# Side-chain substitutions in a minibinder against a DUF4160 protein

The target is a DUF4160 domain-containing protein from Cytophagaceae.

Target sequence: MPTIFRKQGWRVFFYSNEGNEQMHIHAIKGETEVKYWISQKLNMISYANSFNLKPMQQREIEELLIEQLPRIIKTWNNYFNFYQ

Starting binder: NEKKPSKKEKARLKEIEAGIEKLKKKPLKKAKSGKERKRMEEEKNFVLMFLRNPAIQFRLSKSKKERKEYLELMESLLKLGEPKDIYEAIMAQ

Structure prediction before any mutation:
Amino acid sequence: MPTIFRKQGWRVFFYSNEGNEQMHIHAIKGETEVKYWISQKLNMISYANSFNLKPMQQREIEELLIEQLPRIIKTWNNYFNFYQ
Amino acid sequence: NEKKPSKKEKARLKEIEAGIEKLKKKPLKKAKSGKERKRMEEEKNFVLMFLRNPAIQFRLSKSKKERKEYLELMESLLKLGEPKDIYEAIMAQ
Repeated sequence: MPTIFRKQGWRVFFYSNEGNEQMHIHAIKGETEVKYWISQKLNMISYANSFNLKPMQQREIEELLIEQLPRIIKTWNNYFNFYQ
Repeated sequence: NEKKPSKKEKARLKEIEAGIEKLKKKPLKKAKSGKERKRMEEEKNFVLMFLRNPAIQFRLSKSKKERKEYLELMESLLKLGEPKDIYEAIMAQ
């Protein structure tokens, strides 16, 4: 489970065995879990699913993901050997 | 030289955010089928999610040039009016 970054109590990562799926991340903070799809083409995140995610937490993680979006895309592509 | 948004740039974003809120609150047009209604809902939700990215990037940007580009993107999309038209413009990228 390569960690992309940790910030504000969130750990953002992906599973090493999910490289055949559409680009995505998982984020955890305490008992909260959330998944977002990532579009490199559109430079965009899309909510997938969650467990125990409150509205304030969702706003917080979405801002972090968008801030770190270049790093997320680069880390995913480097790990799975996708080059543009 | 400005690493933070100016008062004028913030005012433009406020107008954009009001336009996004109007889009969110606007009822969907009458659909001919349940399948068509579902597609219309999906298009609108996609458009609203897409617009969050440039709005957040605007606030985080340290470049006046980048902030101008984010504002112009959001304004040009909202000017199209209908969610379907905005969706198609995004997907044509």

All structures and outcomes here come from comparing computed models of the complex, not from measurements.

## Candidate 1: E15A

The binder substitution E15A is predicted to destabilize the complex severely. Binder E15 sits in helix 1 with no lasting target contact, yet the alanine version cannot be placed reliably on the target. The contacts don't explain this. The starting design remains the current lead.

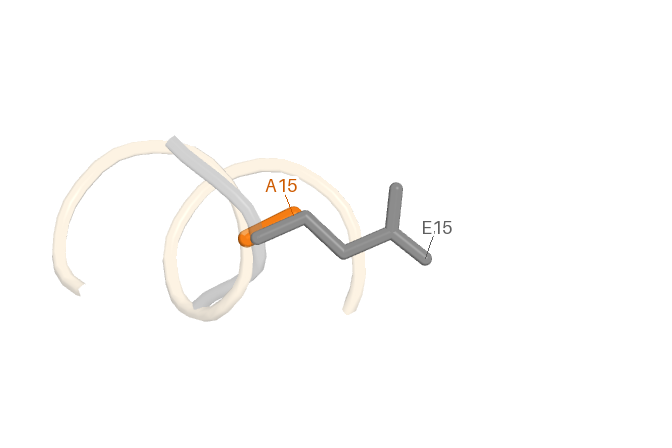
E15A laid onto the earlier pose, with the old side chain gray and the new one orange; target residues, blue elsewhere, are too distant to draw. These views use one predicted model apiece and draw its polar contacts as dashes; the discussion ignores those that don't recur across predictions.

## Candidate 2: F50Y, R52H, P54T

Together, F50Y, R52H and P54T in helix 2 give a far better predicted binder. Y50 lies against target M44, as phenylalanine did. H52 replaces arginine's salt bridge to target E62 with a hydrogen bond and close packing. Neither P54 nor T54 engages the target steadily, though removing a proline may ease helical strain.

The pose shifts. Binder N53 gains a hydrogen bond to the backbone of target I45, while binder Q57 loses one to that of target I66. This comparison cannot credit any single substitution, and all three carry forward in the current lead.

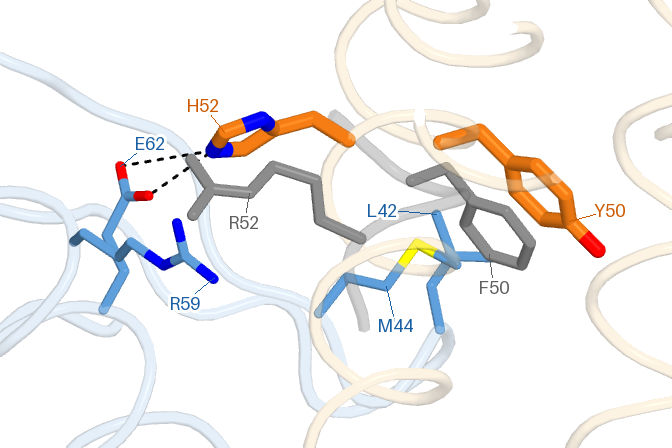
R52H and F50Y with target L42, M44, R59 and E62.

## Candidate 3: A31E, Y50F, N53Q

Combining A31E, Y50F and N53Q is predicted to be harmful. Binder position 31, in a loop, stays off the interface, and F50 still meets target M44. Q53 keeps the backbone hydrogen bond and also reaches target I66, but binder H52 loses its hold on target E62. That loss may outweigh the added packing.

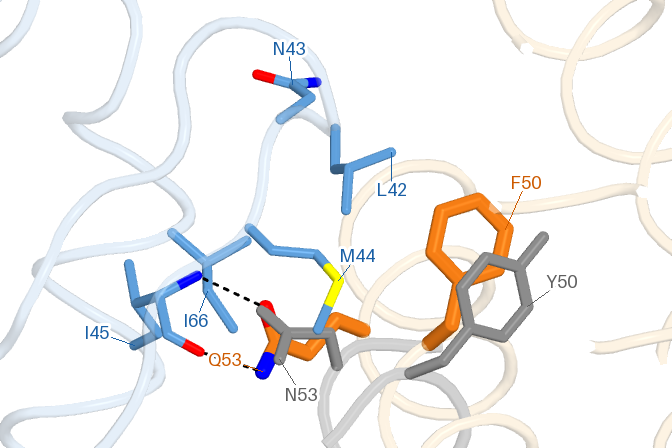
N53Q and Y50F with target L42, N43, M44, I45 and I66.

## Candidate 4: H52N, N53L, T54K

H52N, N53L and T54K are predicted to be very damaging as a set, and no trustworthy pose emerges. Leucine's side chain cannot replace the hydrogen bond from binder N53 to target I45, and the histidine that engaged target E62 is gone. Either loss could contribute, as could the new lysine.

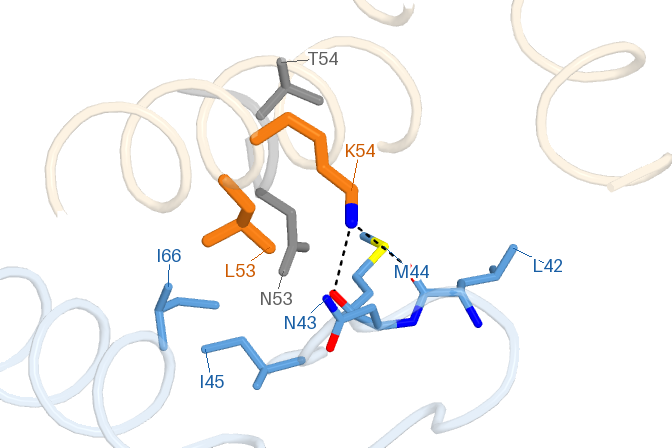
N53L and T54K with target L42, N43, M44, I45 and I66.

## Candidate 5: F46I, R59N, L60F

With F46I, R59N and L60F, all in helix 2, the design is a much poorer predicted binder. I46 gives up target L42 and only grazes target M44. N59 loses the arginine's contact with target R59. Where L60 spanned target E63, I66 and E67, F60 keeps only E67. The pose shifts, and the lost packing seems to outweigh any relief from separating the like-charged arginines.

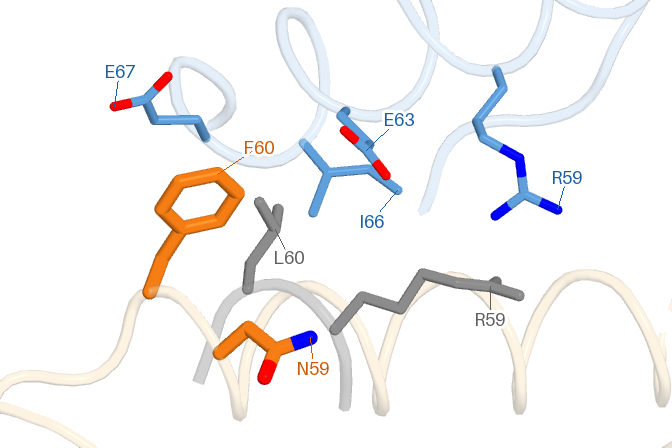
L60F and R59N with target R59, E63, I66 and E67.

## Candidate 6: N53T

N53T alone is predicted to destabilize the complex greatly. Threonine keeps target M44 and adds target I66, but the hydrogen bond to the target's I45 backbone disappears and the binder shifts. New hydrophobic contacts elsewhere don't compensate, which suggests that asparagine helps position the helix.

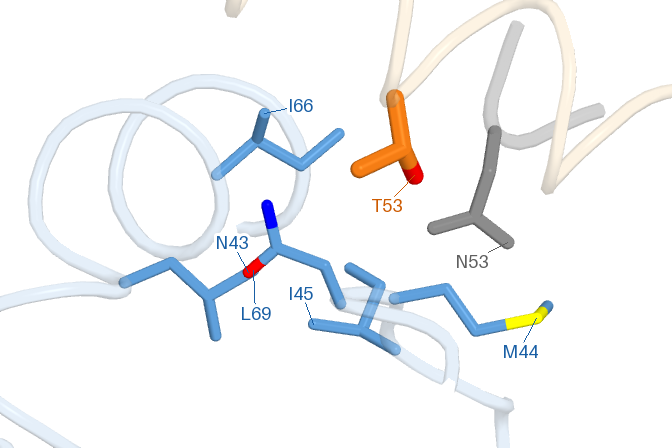
N53T with target N43, M44, I45, I66 and L69.

## Candidate 7: H52R

The reversion H52R is predicted to be strongly harmful. Arginine restores the salt bridge to target E62 in place of histidine's hydrogen bond and packing, and binder M49 separates from target M44. A compact ring apparently fits here better than a long, flexible side chain, even one of complementary charge.

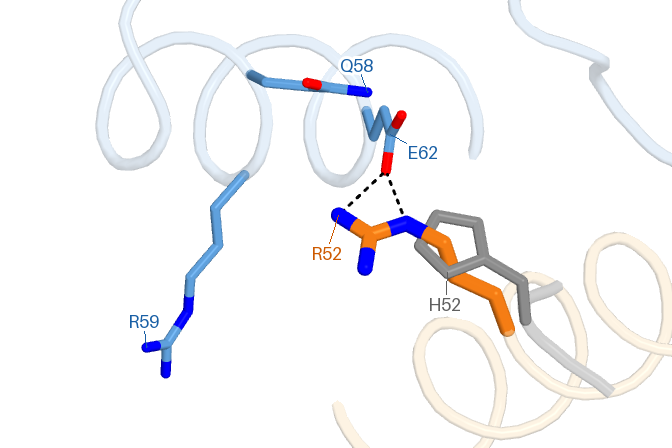
H52R with target Q58, R59 and E62.

## Candidate 8: N53F, I56L, L60F

Introducing N53F, I56L and L60F yields a far poorer predicted binder, with no dependable placement. F53 cannot supply asparagine's hydrogen bond. The other substitutions reshape side chains that rested on the target helix, I56 against its E62, E63 and I66, and L60 beside that. Their separate effects are unresolved.

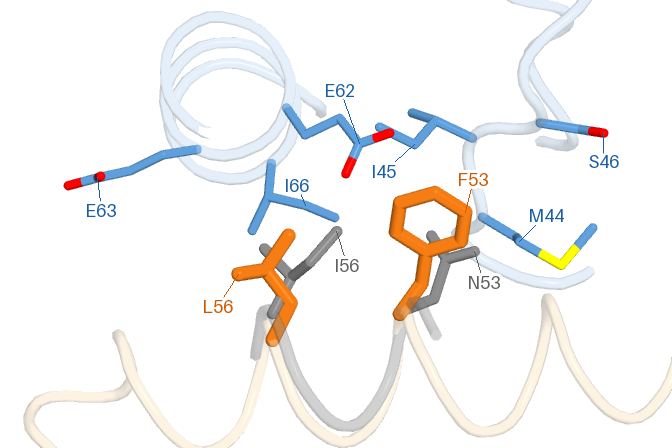
N53F and I56L with target M44, I45, S46, E62, E63 and I66.

## Candidate 9: Y50F

On its own, Y50F is predicted to be damaging. Either ring contacts target M44, but with phenylalanine, binder H52 no longer nestles against target E62. Tyrosine's hydroxyl shows no hydrogen bond to the target, so its benefit may be indirect.

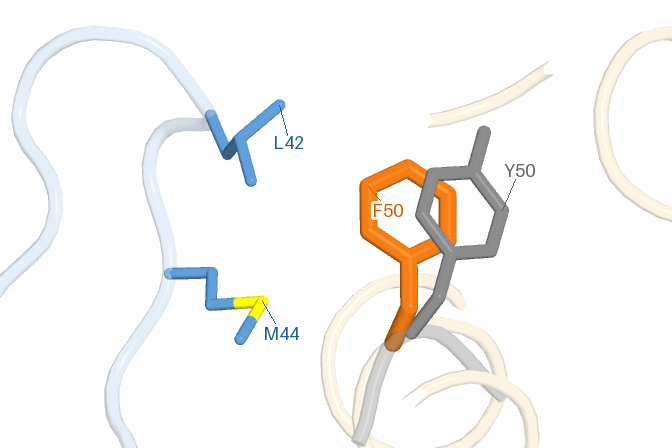
Y50F with target L42 and M44.

## Candidate 10: H52T, N53I, T54Y

The set H52T, N53I and T54Y is predicted to destabilize the complex sharply, leaving the binder's placement uncertain. The side chains that hydrogen-bonded to target E62 and I45 are both replaced, a plausible cause. Threonine and isoleucine are also β-branched, which helices tend to disfavor.

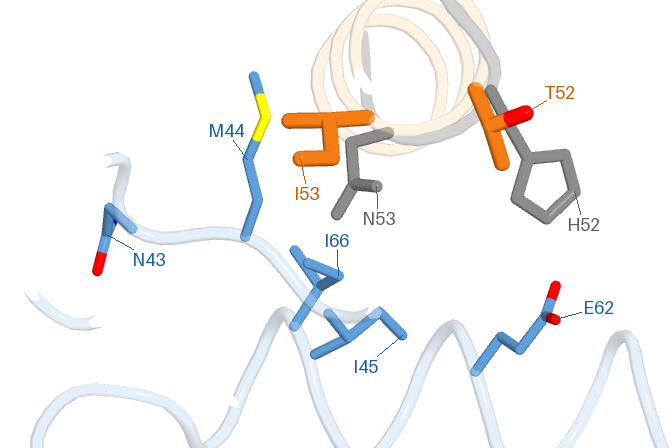
N53I and H52T laid onto the earlier pose, with target N43, M44, I45, E62 and I66.

## Candidate 11: F58A

F58A is predicted to be helpful, and it joins the current lead. Although this binder position is in helix 2, neither residue touches the target consistently, so the contacts offer no explanation for the gain.

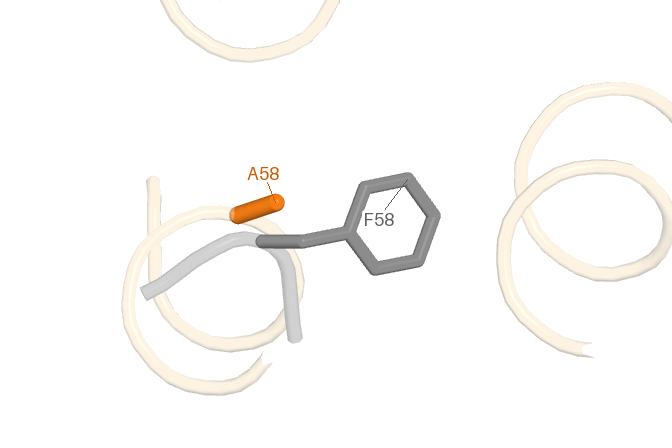
F58A, with no target residue near enough to draw.

## Candidate 12: N53H

N53H makes a much poorer predicted binder, without a reliable pose. Histidine can form hydrogen bonds, but its ring probably cannot reproduce the way asparagine's small amide fits between target M44 and the I45 backbone.

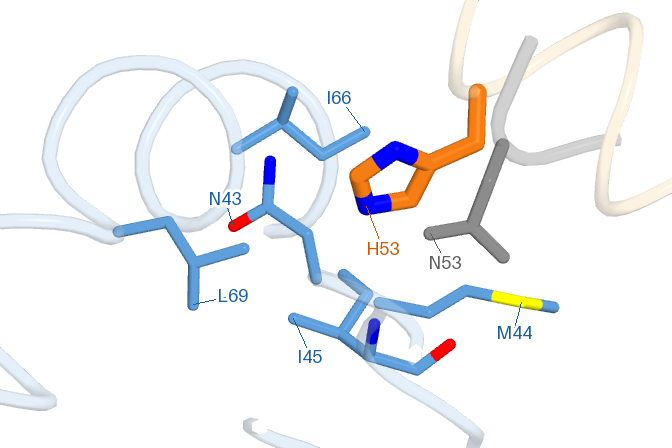
N53H with target N43, M44, I45, I66 and L69.

## Candidate 13: N53Q

N53Q by itself is predicted to be harmful. Glutamine preserves the contact with target M44 and the bond to target I45, and adds target I66. However, the pose shifts: binder Y50 leaves target M44, and binder H52 loses its hydrogen bond to target E62. The extra methylene seems to keep the local bond at its neighbors' expense.

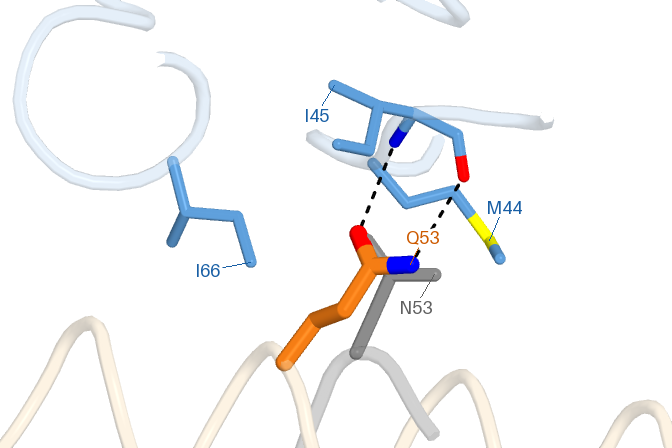
N53Q with target M44, I45 and I66.

## Candidate 14: F46Q

F46Q is predicted to be highly damaging. The binder's phenylalanine leans on L42 in a target loop, whereas glutamine finds no stable partner. Farther along helix 2, L60 also loses target I66. A polar amide is probably a poor replacement for a ring against leucine.

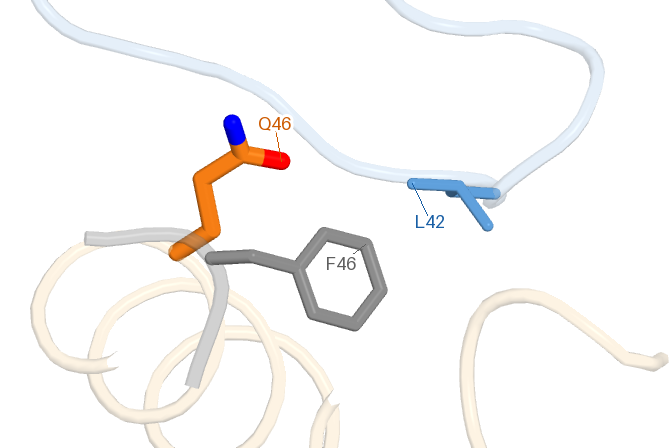
F46Q with target L42.

## Candidate 15: T54E

With T54E, the design is a poorer predicted binder. Both side chains merely brush target M44, so the contacts don't account for it. Added negative charge may be unwelcome near a site that is already acidic.

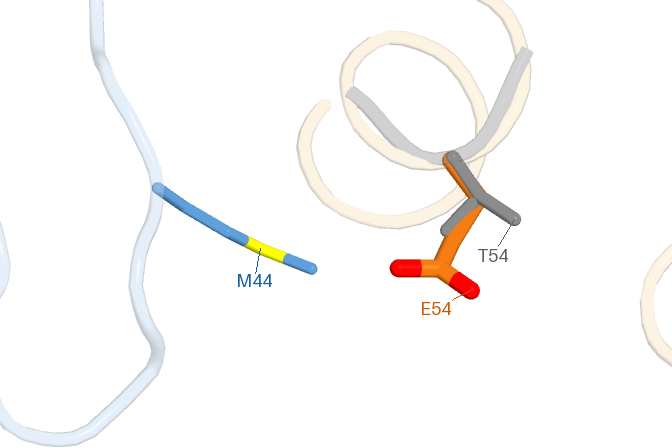
T54E with target M44.

## Candidate 16: Y70K

Y70K is predicted to be advantageous and is kept in the current lead. The position lies in binder helix 3, without persistent target contact before or after. Long-range attraction to the site's glutamates is conceivable, but no contact demonstrates it.

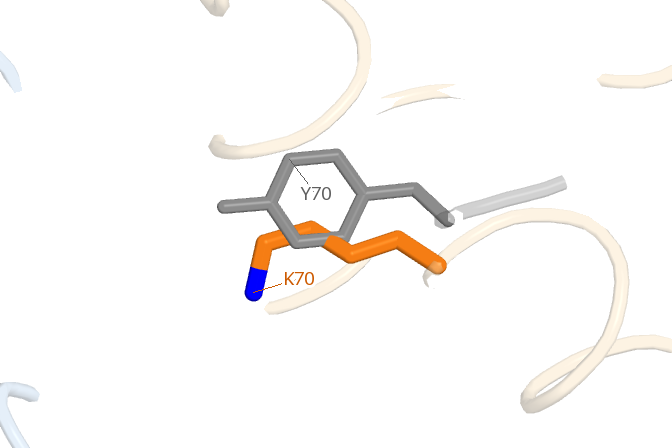
Y70K, with no target residue near enough to draw.

## Candidate 17: L60E

L60E is predicted to destabilize the complex substantially. Leucine covers target E63, I66 and E67, while glutamate retains only E67. Binder R59 also loses the salt bridge to target E63 that it makes in the current lead. Lost nonpolar packing and repulsion among glutamates are both likely contributors.

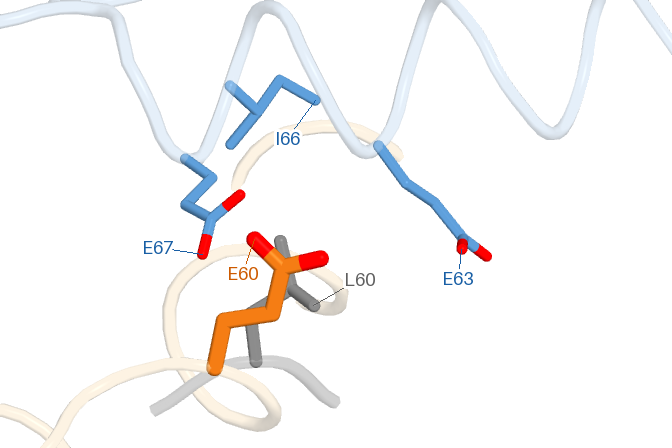
L60E with target E63, I66 and E67.

## Candidate 18: N53K

N53K is predicted to be very harmful, and the binder finds no convincing pose. Long, charged lysine presumably cannot sit against target M44 and bond to the I45 backbone as asparagine does.

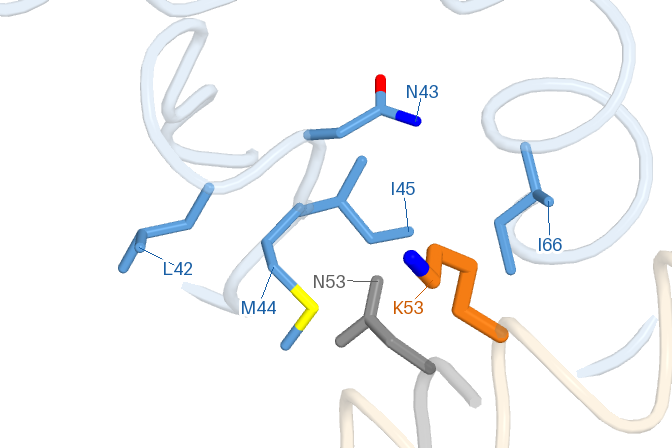
N53K with target L42, N43, M44, I45 and I66.

## The resulting design

The best design overall is candidate 16, carrying F50Y, R52H, P54T, F58A and Y70K. It is a far better predicted binder than the start, and its interface is modelled with confidence.

Final binder: NEKKPSKKEKARLKEIEAGIEKLKKKPLKKAKSGKERKRMEEEKNFVLMYLHNTAIQARLSKSKKERKEKLELMESLLKLGEPKDIYEAIMAQ

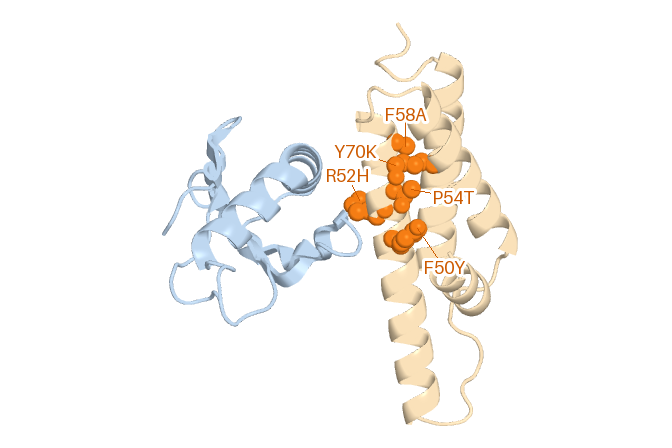
The final complex, with the target pale blue, the binder pale orange and the changed side chains as orange spheres.

## What this target wants

The predictions favor a binder whose helix 2 spans the target's L42–S46 loop and strand and its E62–E67 helical patch.

On the strand side, they favor large, mostly nonpolar binder residues: F46 against target L42, M49 against target M44 and S46, and Y50, in preference to phenylalanine, against target M44.

In the middle, they favor compact hydrogen bonders. Binder N53 reaches the backbone of target I45, and threonine, histidine, lysine and even glutamine all fare worse. Binder H52 suits target E62 much better than arginine. Binder Q57 bonds to the backbone of target N43, though it is never varied.

Along the target helix, the modelled interface uses aliphatic binder I56 and L60 to cover target I66 and neighboring glutamates, while binder R59 pairs with target E63. Away from the interface, binder A58 and K70 help for reasons the contacts leave open.

The predictions argue against glutamate at binder positions 54 and 60, glutamine at 46, alanine at 15, and trading the central hydrogen bonds for extra hydrophobic contact.